Designing a minibinder against a class F sortase from Jiangella

How can a small helical protein fit a surface that mixes nonpolar side chains, exposed backbone groups and charges of both signs? That is the problem posed by this site on a Jiangella class F sortase, where loops, strands and helices meet. Covering nonpolar surface releases water, but a polar group that loses its water needs a new partner.

Target sequence: MSQLDGPERPAAASTPEPSATYDPSEQSAVPGEPVGRAEGRYDLRVPLLGIQAPVIEIAADAGRVLLPPKDPLLAGWWRDGAAPGAEVGSAVVVGHAVEGGEAAFNSVGRLRPGNALAISGADGEQWYRVVSAETMSPADLAARADELFAQDVPGRLVLVTCADWDGTAFRSNVVVTAAPT

Starting binder, 94 residues in three helices: SEEEYEEYEEEYEELVEEMKEIKEEVKEKLEDEVINKEEYKKLIKEIEILLQQFQFMLVMLFRNGSPELIEEIEEIIKEIQKFYKKAKKKAKKQ

All structures and binding outcomes here come from computation, not from experiment. Each mutant is compared with the reference, the best design so far, and its mutations carry forward only if it becomes the new reference. Mutated residues belong to the binder, and the partners they touch belong to the target.

1. What happens with Glu7Lys and Val59Glu? Glu7, in the opening loop, has no steady partner, while Val59, on helix 2, rests against Pro138, Leu141 and Ala142. Result: The mutant comes out far behind in the prediction, with no reliable placement on the target. Forcing a carboxylate into a nonpolar patch is the likelier cause, though neither mutation is tested alone.

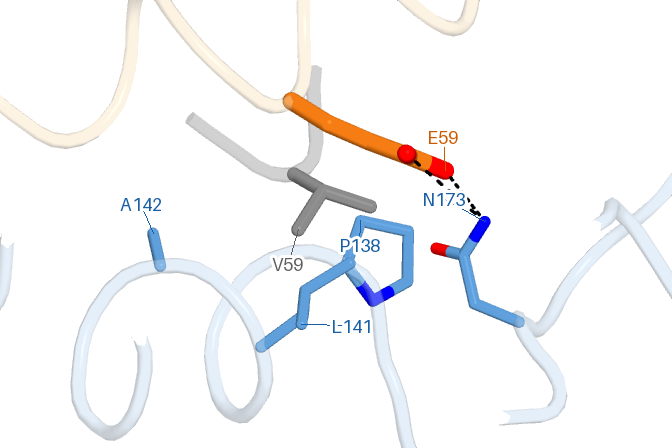
Val59Glu beside target Pro138, Leu141 and Ala142, with the old side chain gray, the new one orange and target residues blue. Here and below, any dashes link polar atoms that lie close in one sampled model; only those that persist from model to model count as bonds in the text.

2. How do Tyr8Phe, Glu48Lys, Gln52Met and Met60Ile fare together? Tyr8, in the opening loop, touches Ala62. On helix 2, Glu48 hydrogen-bonds to the Glu99 backbone, Gln52 bonds to His96 and the Ala97 backbone, and Met60 meets Arg64 and Val65. Result: Computed binding goes down steeply, and no trustworthy complex emerges. Methionine cannot reproduce the hydrogen bonds of Gln52, which may be part of the reason.

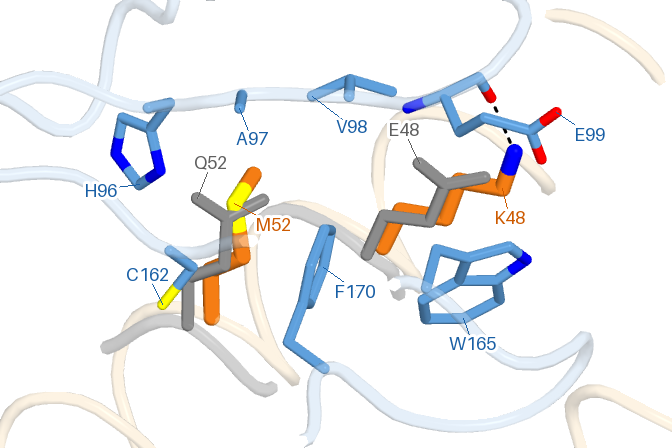
Gln52Met and Glu48Lys near target His96, Ala97, Glu99 and Trp165.

3. What about Lys45Leu with Glu48Gln, both on helix 2? Lys45 lies against Val98, and Glu48 touches Glu99 and Trp165. Result: The pair is predicted to boost binding and becomes the reference. The binder shifts, Leu45 covers Val98 and Gly101, and Gln48 keeps the Glu99 backbone bond while adding Val98 and Phe170. Neutral side chains probably suit this largely nonpolar patch, and removing an acid beside target Glu99 may also help.

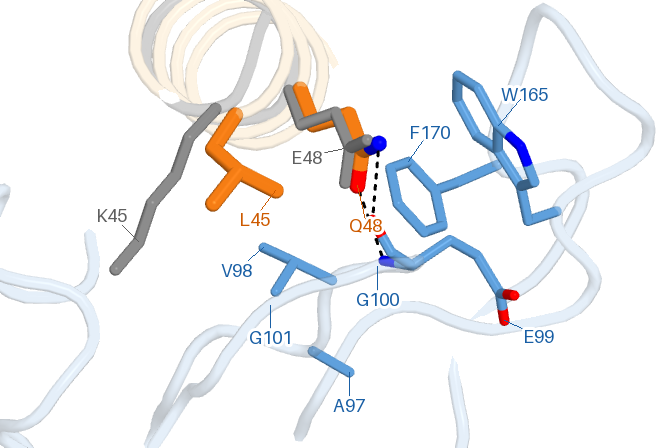
Glu48Gln and Lys45Leu near target Val98, Glu99, Gly101, Trp165 and Phe170.

4. What do Glu4Asp, Gln48Asn, Leu51Lys and Gln52Asp do? Glu4, in the opening loop, touches Ala62. On helix 2, Gln48 and Leu51 lean on Trp165, and Gln52 reaches His96, Cys162 and Phe170. Result: This mutant underperforms badly in silico. Asn48 and Asp52 keep their hydrogen bonds but lose Phe170, while Asn48 also loses Trp165 and Lys51 only grazes it. Shorter or charged side chains seem to leave these aromatic rings poorly covered.

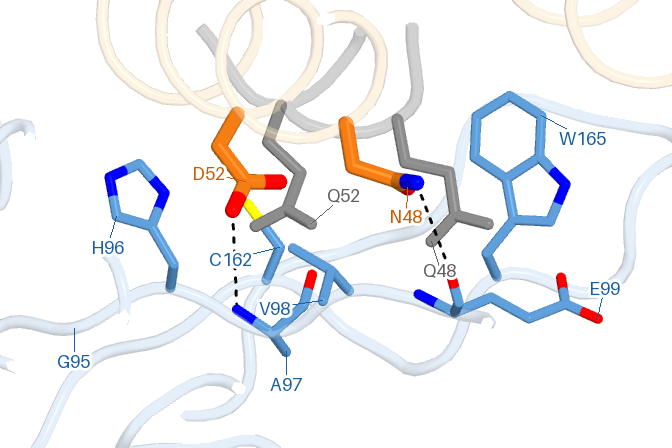
Gln52Asp and Gln48Asn near target His96, Ala97, Glu99 and Trp165.

5. How does helix 2 respond to Leu45Ile and Gln55Arg? Leu45 touches Val98 and Gly101. Gln55 fits against Pro138, Cys162 and Phe170, bonding to Asn173 and the Ser172 backbone. Result: The mutant falls behind in the prediction. Ile45 loses Val98, and Arg55 trades the old contacts for Arg171 and a bond to the Phe170 backbone. Arginine may be too long for the niche that glutamine fills.

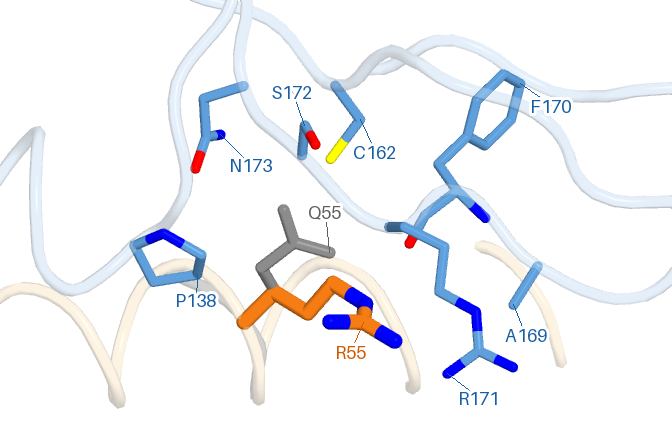
Gln55Arg among target Phe170, Arg171, Ser172 and Asn173.

6. Does shortening two acids, through Glu4Asp and Glu18Asp, matter? Glu4 touches Ala62, and Glu18, on helix 1, forms a salt bridge with Lys70. Result: The pair is predicted to be harmless, but is not kept. Asp4 has no lasting partner, and Asp18 retains the salt bridge. The flexible target lysine can presumably reach either acid.

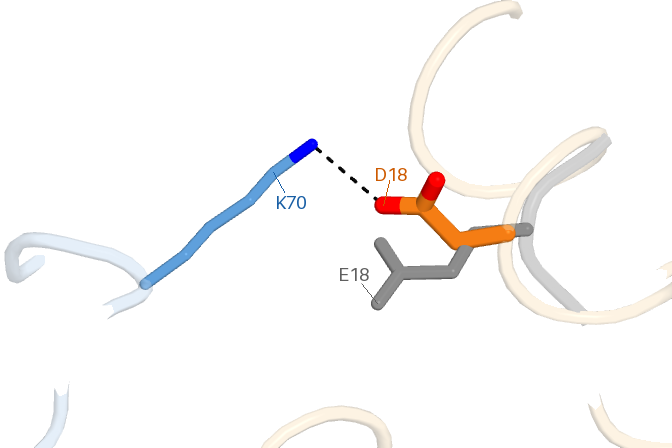
Glu18Asp beside target Lys70.

7. What follows from Ile49Lys, Gln53Glu, Phe62Trp and Arg63Ile, all on helix 2? Ile49 touches Pro72, His96 and Val98, and Gln53 bonds to His96 and the Pro68 backbone. Phe62 covers Pro138 and Ala139, while Arg63 pairs with Asp146. Result: The prediction is a large drop in binding. Lys49 turns to Lys70, Glu53 loses both hydrogen bonds, Trp62 stays on its patch, and Ile63 gives up the salt bridge. New charges beside target His96 are plausible culprits, particularly as a carboxylate cannot donate a hydrogen bond to a backbone carbonyl.

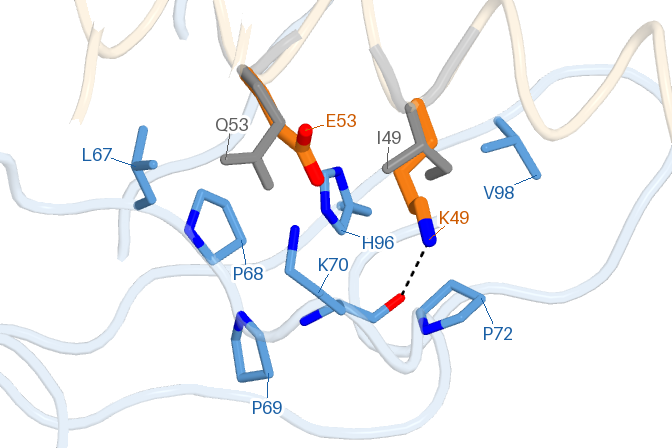
Ile49Lys and Gln53Glu near target Pro68, Lys70, Pro72 and His96.

8. What is the effect of Phe56Ser with Met57Trp? Midway along helix 2, Phe56 sits among Pro68, Val94, Val160, Thr161 and Cys162, and Met57 touches Val65. Result: Computed binding goes down. Ser56 bonds to the Leu66 backbone, Trp57 merely brushes Leu67, and the binder shifts. A hydrogen bond is probably poor compensation for emptying a nonpolar pocket.

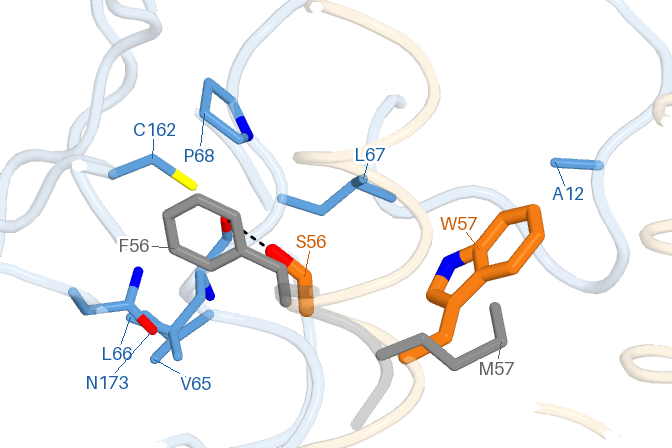
Phe56Ser and Met57Trp near target Val65, Leu66, Leu67, Pro68 and Cys162.

9. And Gln53Arg with Val59Pro? Gln53 bonds to His96 and the Pro68 backbone, while Val59 meets Pro138, Leu141 and Ala142. Result: These mutations are predicted to be harmful. Arg53 keeps the Pro68 bond, loses the one to His96 and brings its positive charge near Lys70. Pro59 keeps the old contacts, but proline tends to strain a helix. Either effect could be responsible.

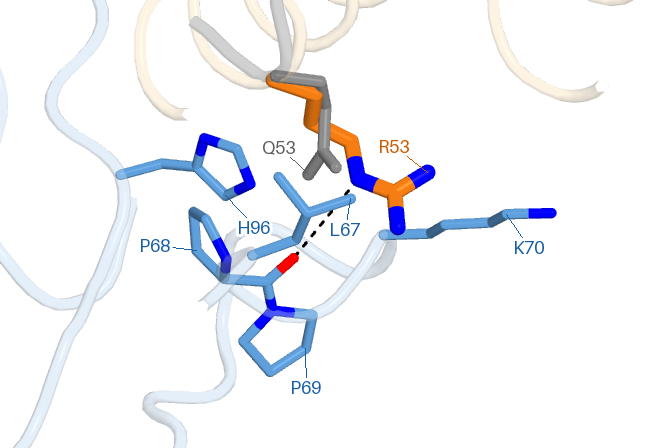
Gln53Arg near target Pro68, Lys70 and His96.

10. What comes of Glu4Ile and Gln81Gly? Glu4 touches Ala62, and Gln81, on helix 3, lies against Thr168 and bonds to its backbone. Result: The mutant outperforms the reference in silico and replaces it. Ile4 has no steady partner and Gly81 hardly meets Thr168, while the binder shifts and its Tyr84 moves from Thr168 to Gly167. The contacts do not explain the gain, although less bulk may let helix 3 settle differently.

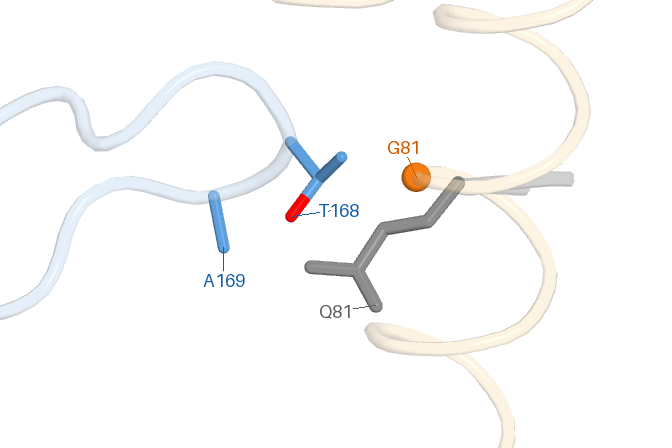
Gln81Gly beside target Thr168 and Ala169.

11. How do Ile49Val and Lys85Gln compare with the reference? Ile49 now rests on Pro72 and His96, and Lys85, on helix 3, on Thr168. Result: Computed binding is essentially unchanged, so the reference stands. Val49 keeps both partners, suggesting that a smaller nonpolar residue suffices. Gln85 adds a bond to the Gly167 backbone without evident benefit.

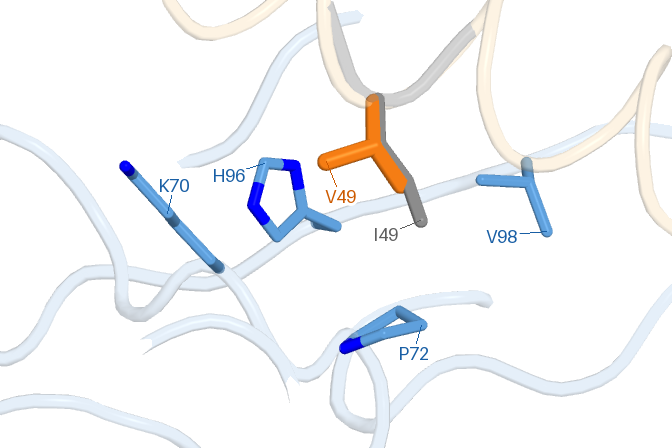
Ile49Val near target Pro72 and His96.

12. What happens when Leu45Trp, Val59Met, Met60Tyr and Gly81Gln all add bulk? Leu45 touches Val98, Val59 the Pro138 patch and Met60 Val65, while Gly81 skims Thr168. Result: The set is predicted to diminish binding greatly. Trp45 and Tyr60 gain partners, but Met59 loses Pro138, and Gln81 makes only faint contact. The binder shifts and its Gln55 loses the bond to Asn173, so the bulk may disturb the central fit.

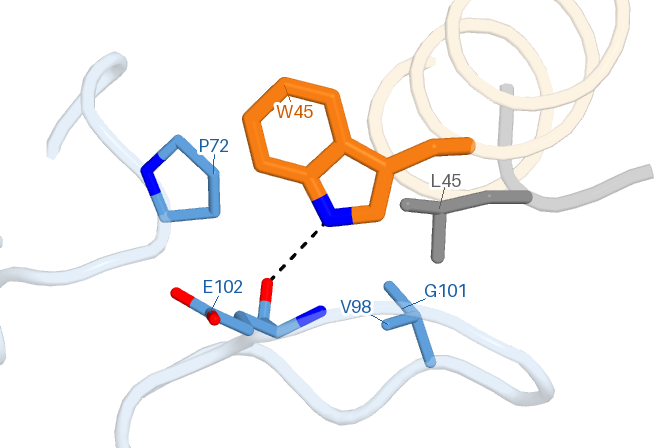
Leu45Trp near target Pro72, Val98, Gly101 and Glu102.

13. What about Glu6Thr with Gly81Asn? Glu6, in the opening loop, has no regular partner, and Gly81 lies just within reach of Thr168. Result: In the prediction, this mutant comes out behind. Thr6 stays free, Asn81 only brushes Thr168 and Ala169, and binder Tyr84 regains Thr168. Together with mutants 10 and 12, this suggests that position 81 is best left small, though it never changes alone.

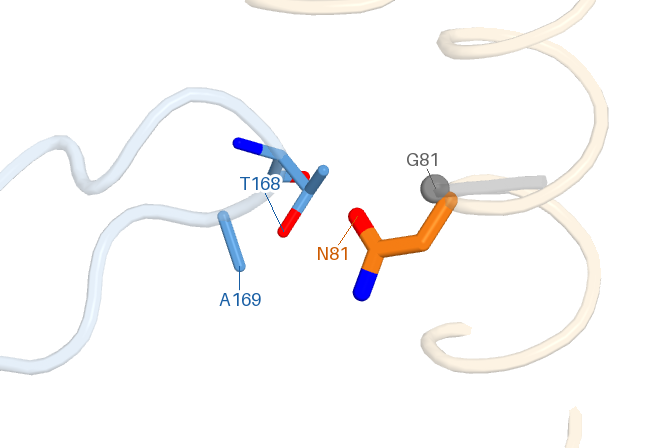
Gly81Asn beside target Thr168 and Ala169.

14. How do Phe56Ile and Arg63Gln fare? Phe56 fills the pocket by Val94, Val160 and Cys162, and Arg63 touches Ala142 and Ala145 while pairing with Asp146. Result: The mutant underperforms in silico. Ile56 contacts only Leu66, Leu67 and Pro68, and Gln63 only Ala142. Like serine, isoleucine apparently cannot reach the strands lining the pocket, though the lost salt bridge is another candidate.

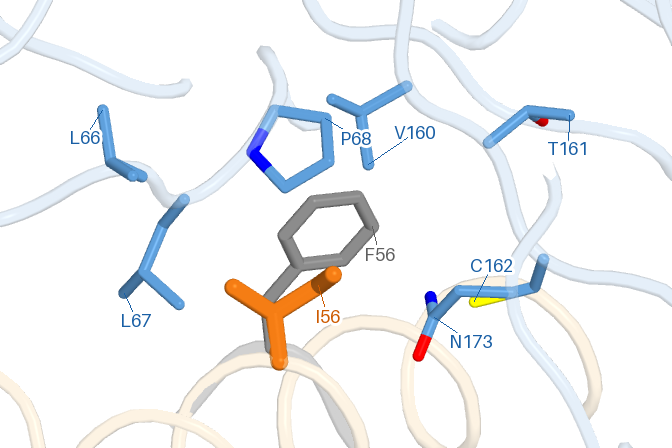
Phe56Ile near target Leu66, Leu67, Pro68, Val160 and Cys162.

15. What do Phe62Asp and Arg63Ile do at the end of helix 2? Phe62 covers Pro138, Ala139 and Ala142, and Arg63 forms the salt bridge with Asp146. Result: The pair is predicted to be roughly neutral and is not adopted. Asp62 retains only Ala142, and Ile63 touches Ala142 and Ala145. The salt bridge therefore looks dispensable, which points toward the other mutations in mutants 7 and 14.

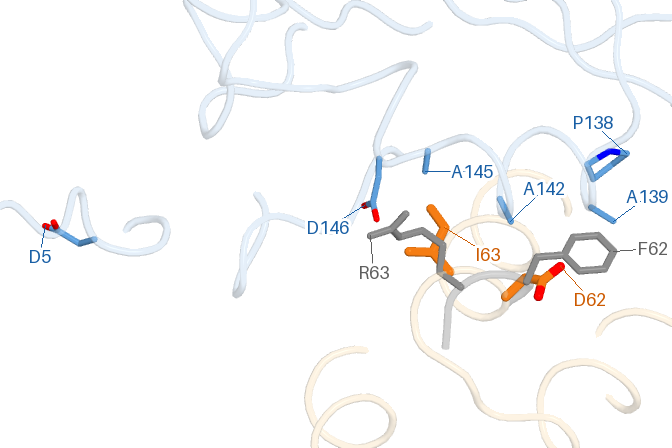
Arg63Ile and Phe62Asp near target Pro138, Ala142, Ala145 and Asp146.

16. What follows from Glu25Phe, Glu46Asn, Met60Gln and Phe62Leu? Glu25, on helix 1, and Glu46, on helix 2, lack steady partners. Met60 touches Val65, and Phe62 covers Pro138, Ala139 and Ala142. Result: Computed binding goes up, making this the reference. Phe25 lies on Val30 and Pro31, and Asn46 bonds to Glu33 and the Pro31 backbone. Binder Glu18, Glu21 and Ile22 also meet this loop, while Gln60 and Leu62 stay on their old patches. The newly engaged loop probably explains the gain, though no single mutation can claim it.

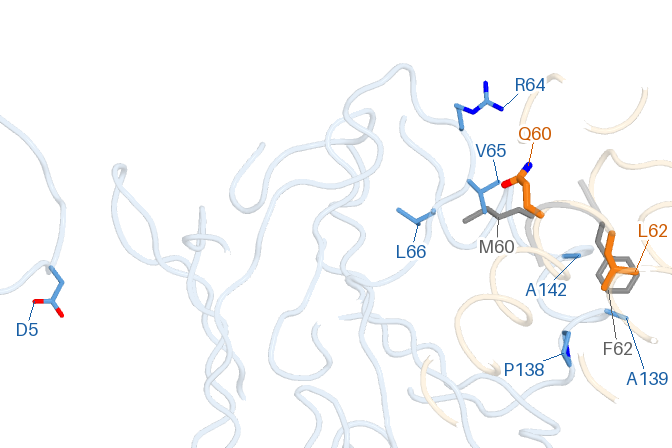
Phe62Leu and Met60Gln near target Val65, Pro138 and Ala139.

17. What is the effect of Glu11Leu with Lys85Gln? Glu11, on helix 1, touches Leu67 and forms a salt bridge with Arg64, and Lys85 rests on Thr168. Result: Predicted binding holds about level, and the reference stays. Leu11 packs against Val65 and Leu67, Gln85 again bonds to the Gly167 backbone, and binder Gln53 loses its Pro68 bond. The gains and losses may simply cancel.

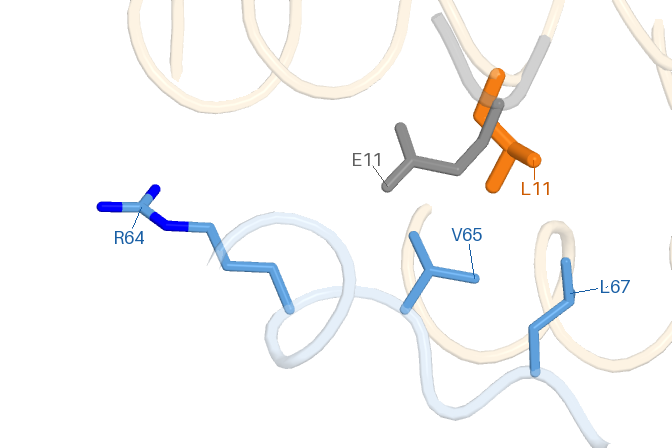
Glu11Leu near target Arg64, Val65 and Leu67.

The best design overall is mutant 16, which comes out far ahead of the start in the prediction and has a confidently modelled interface. It carries Glu4Ile, Glu25Phe, Lys45Leu, Glu46Asn, Glu48Gln, Met60Gln, Phe62Leu and Gln81Gly.

Final sequence: SEEIYEEYEEEYEELVEEMKEIKEFVKEKLEDEVINKEEYKKLILNIQILLQQFQFMLVQLLRNGSPELIEEIEEIIKEIGKFYKKAKKKAKKQ

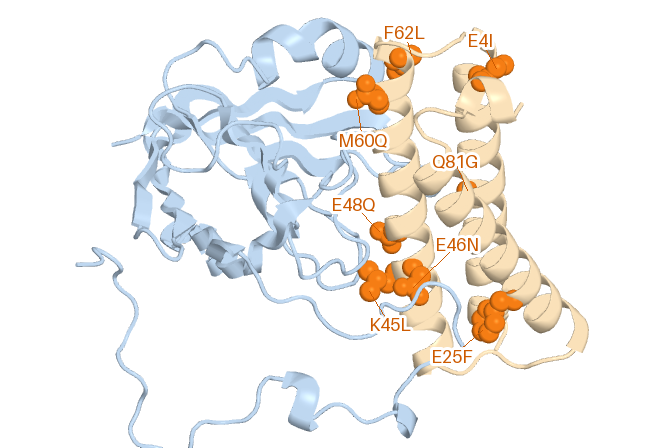
The whole final complex, with the target pale blue, the binder pale orange and side chains that differ from the start as orange spheres.

So what does this target want? Since the mutations come in groups, each preference is an inference. The predictions favor an interface carried by binder helix 2, with aromatic Phe56 in the pocket by target Val94, Val160 and Cys162, and compact Val59 against target Pro138 and Leu141. Around them, glutamines at binder positions 48, 52, 53 and 55 supply reach and hydrogen bonds without charge. Nonpolar residues suit binder positions 45, 49 and 51, facing target Val98, Pro72 and Trp165 respectively.

At the edges, the predictions favor an aromatic residue at binder position 25 and an amide at 46 for the target's Val30 to Glu33 loop, along with glycine at 81. Binder positions 11, 18, 62, 63 and 85 appear more forgiving. The changes to avoid are new charges in the middle of helix 2, proline within it, a smaller residue at 56, and added bulk at several interface positions at once.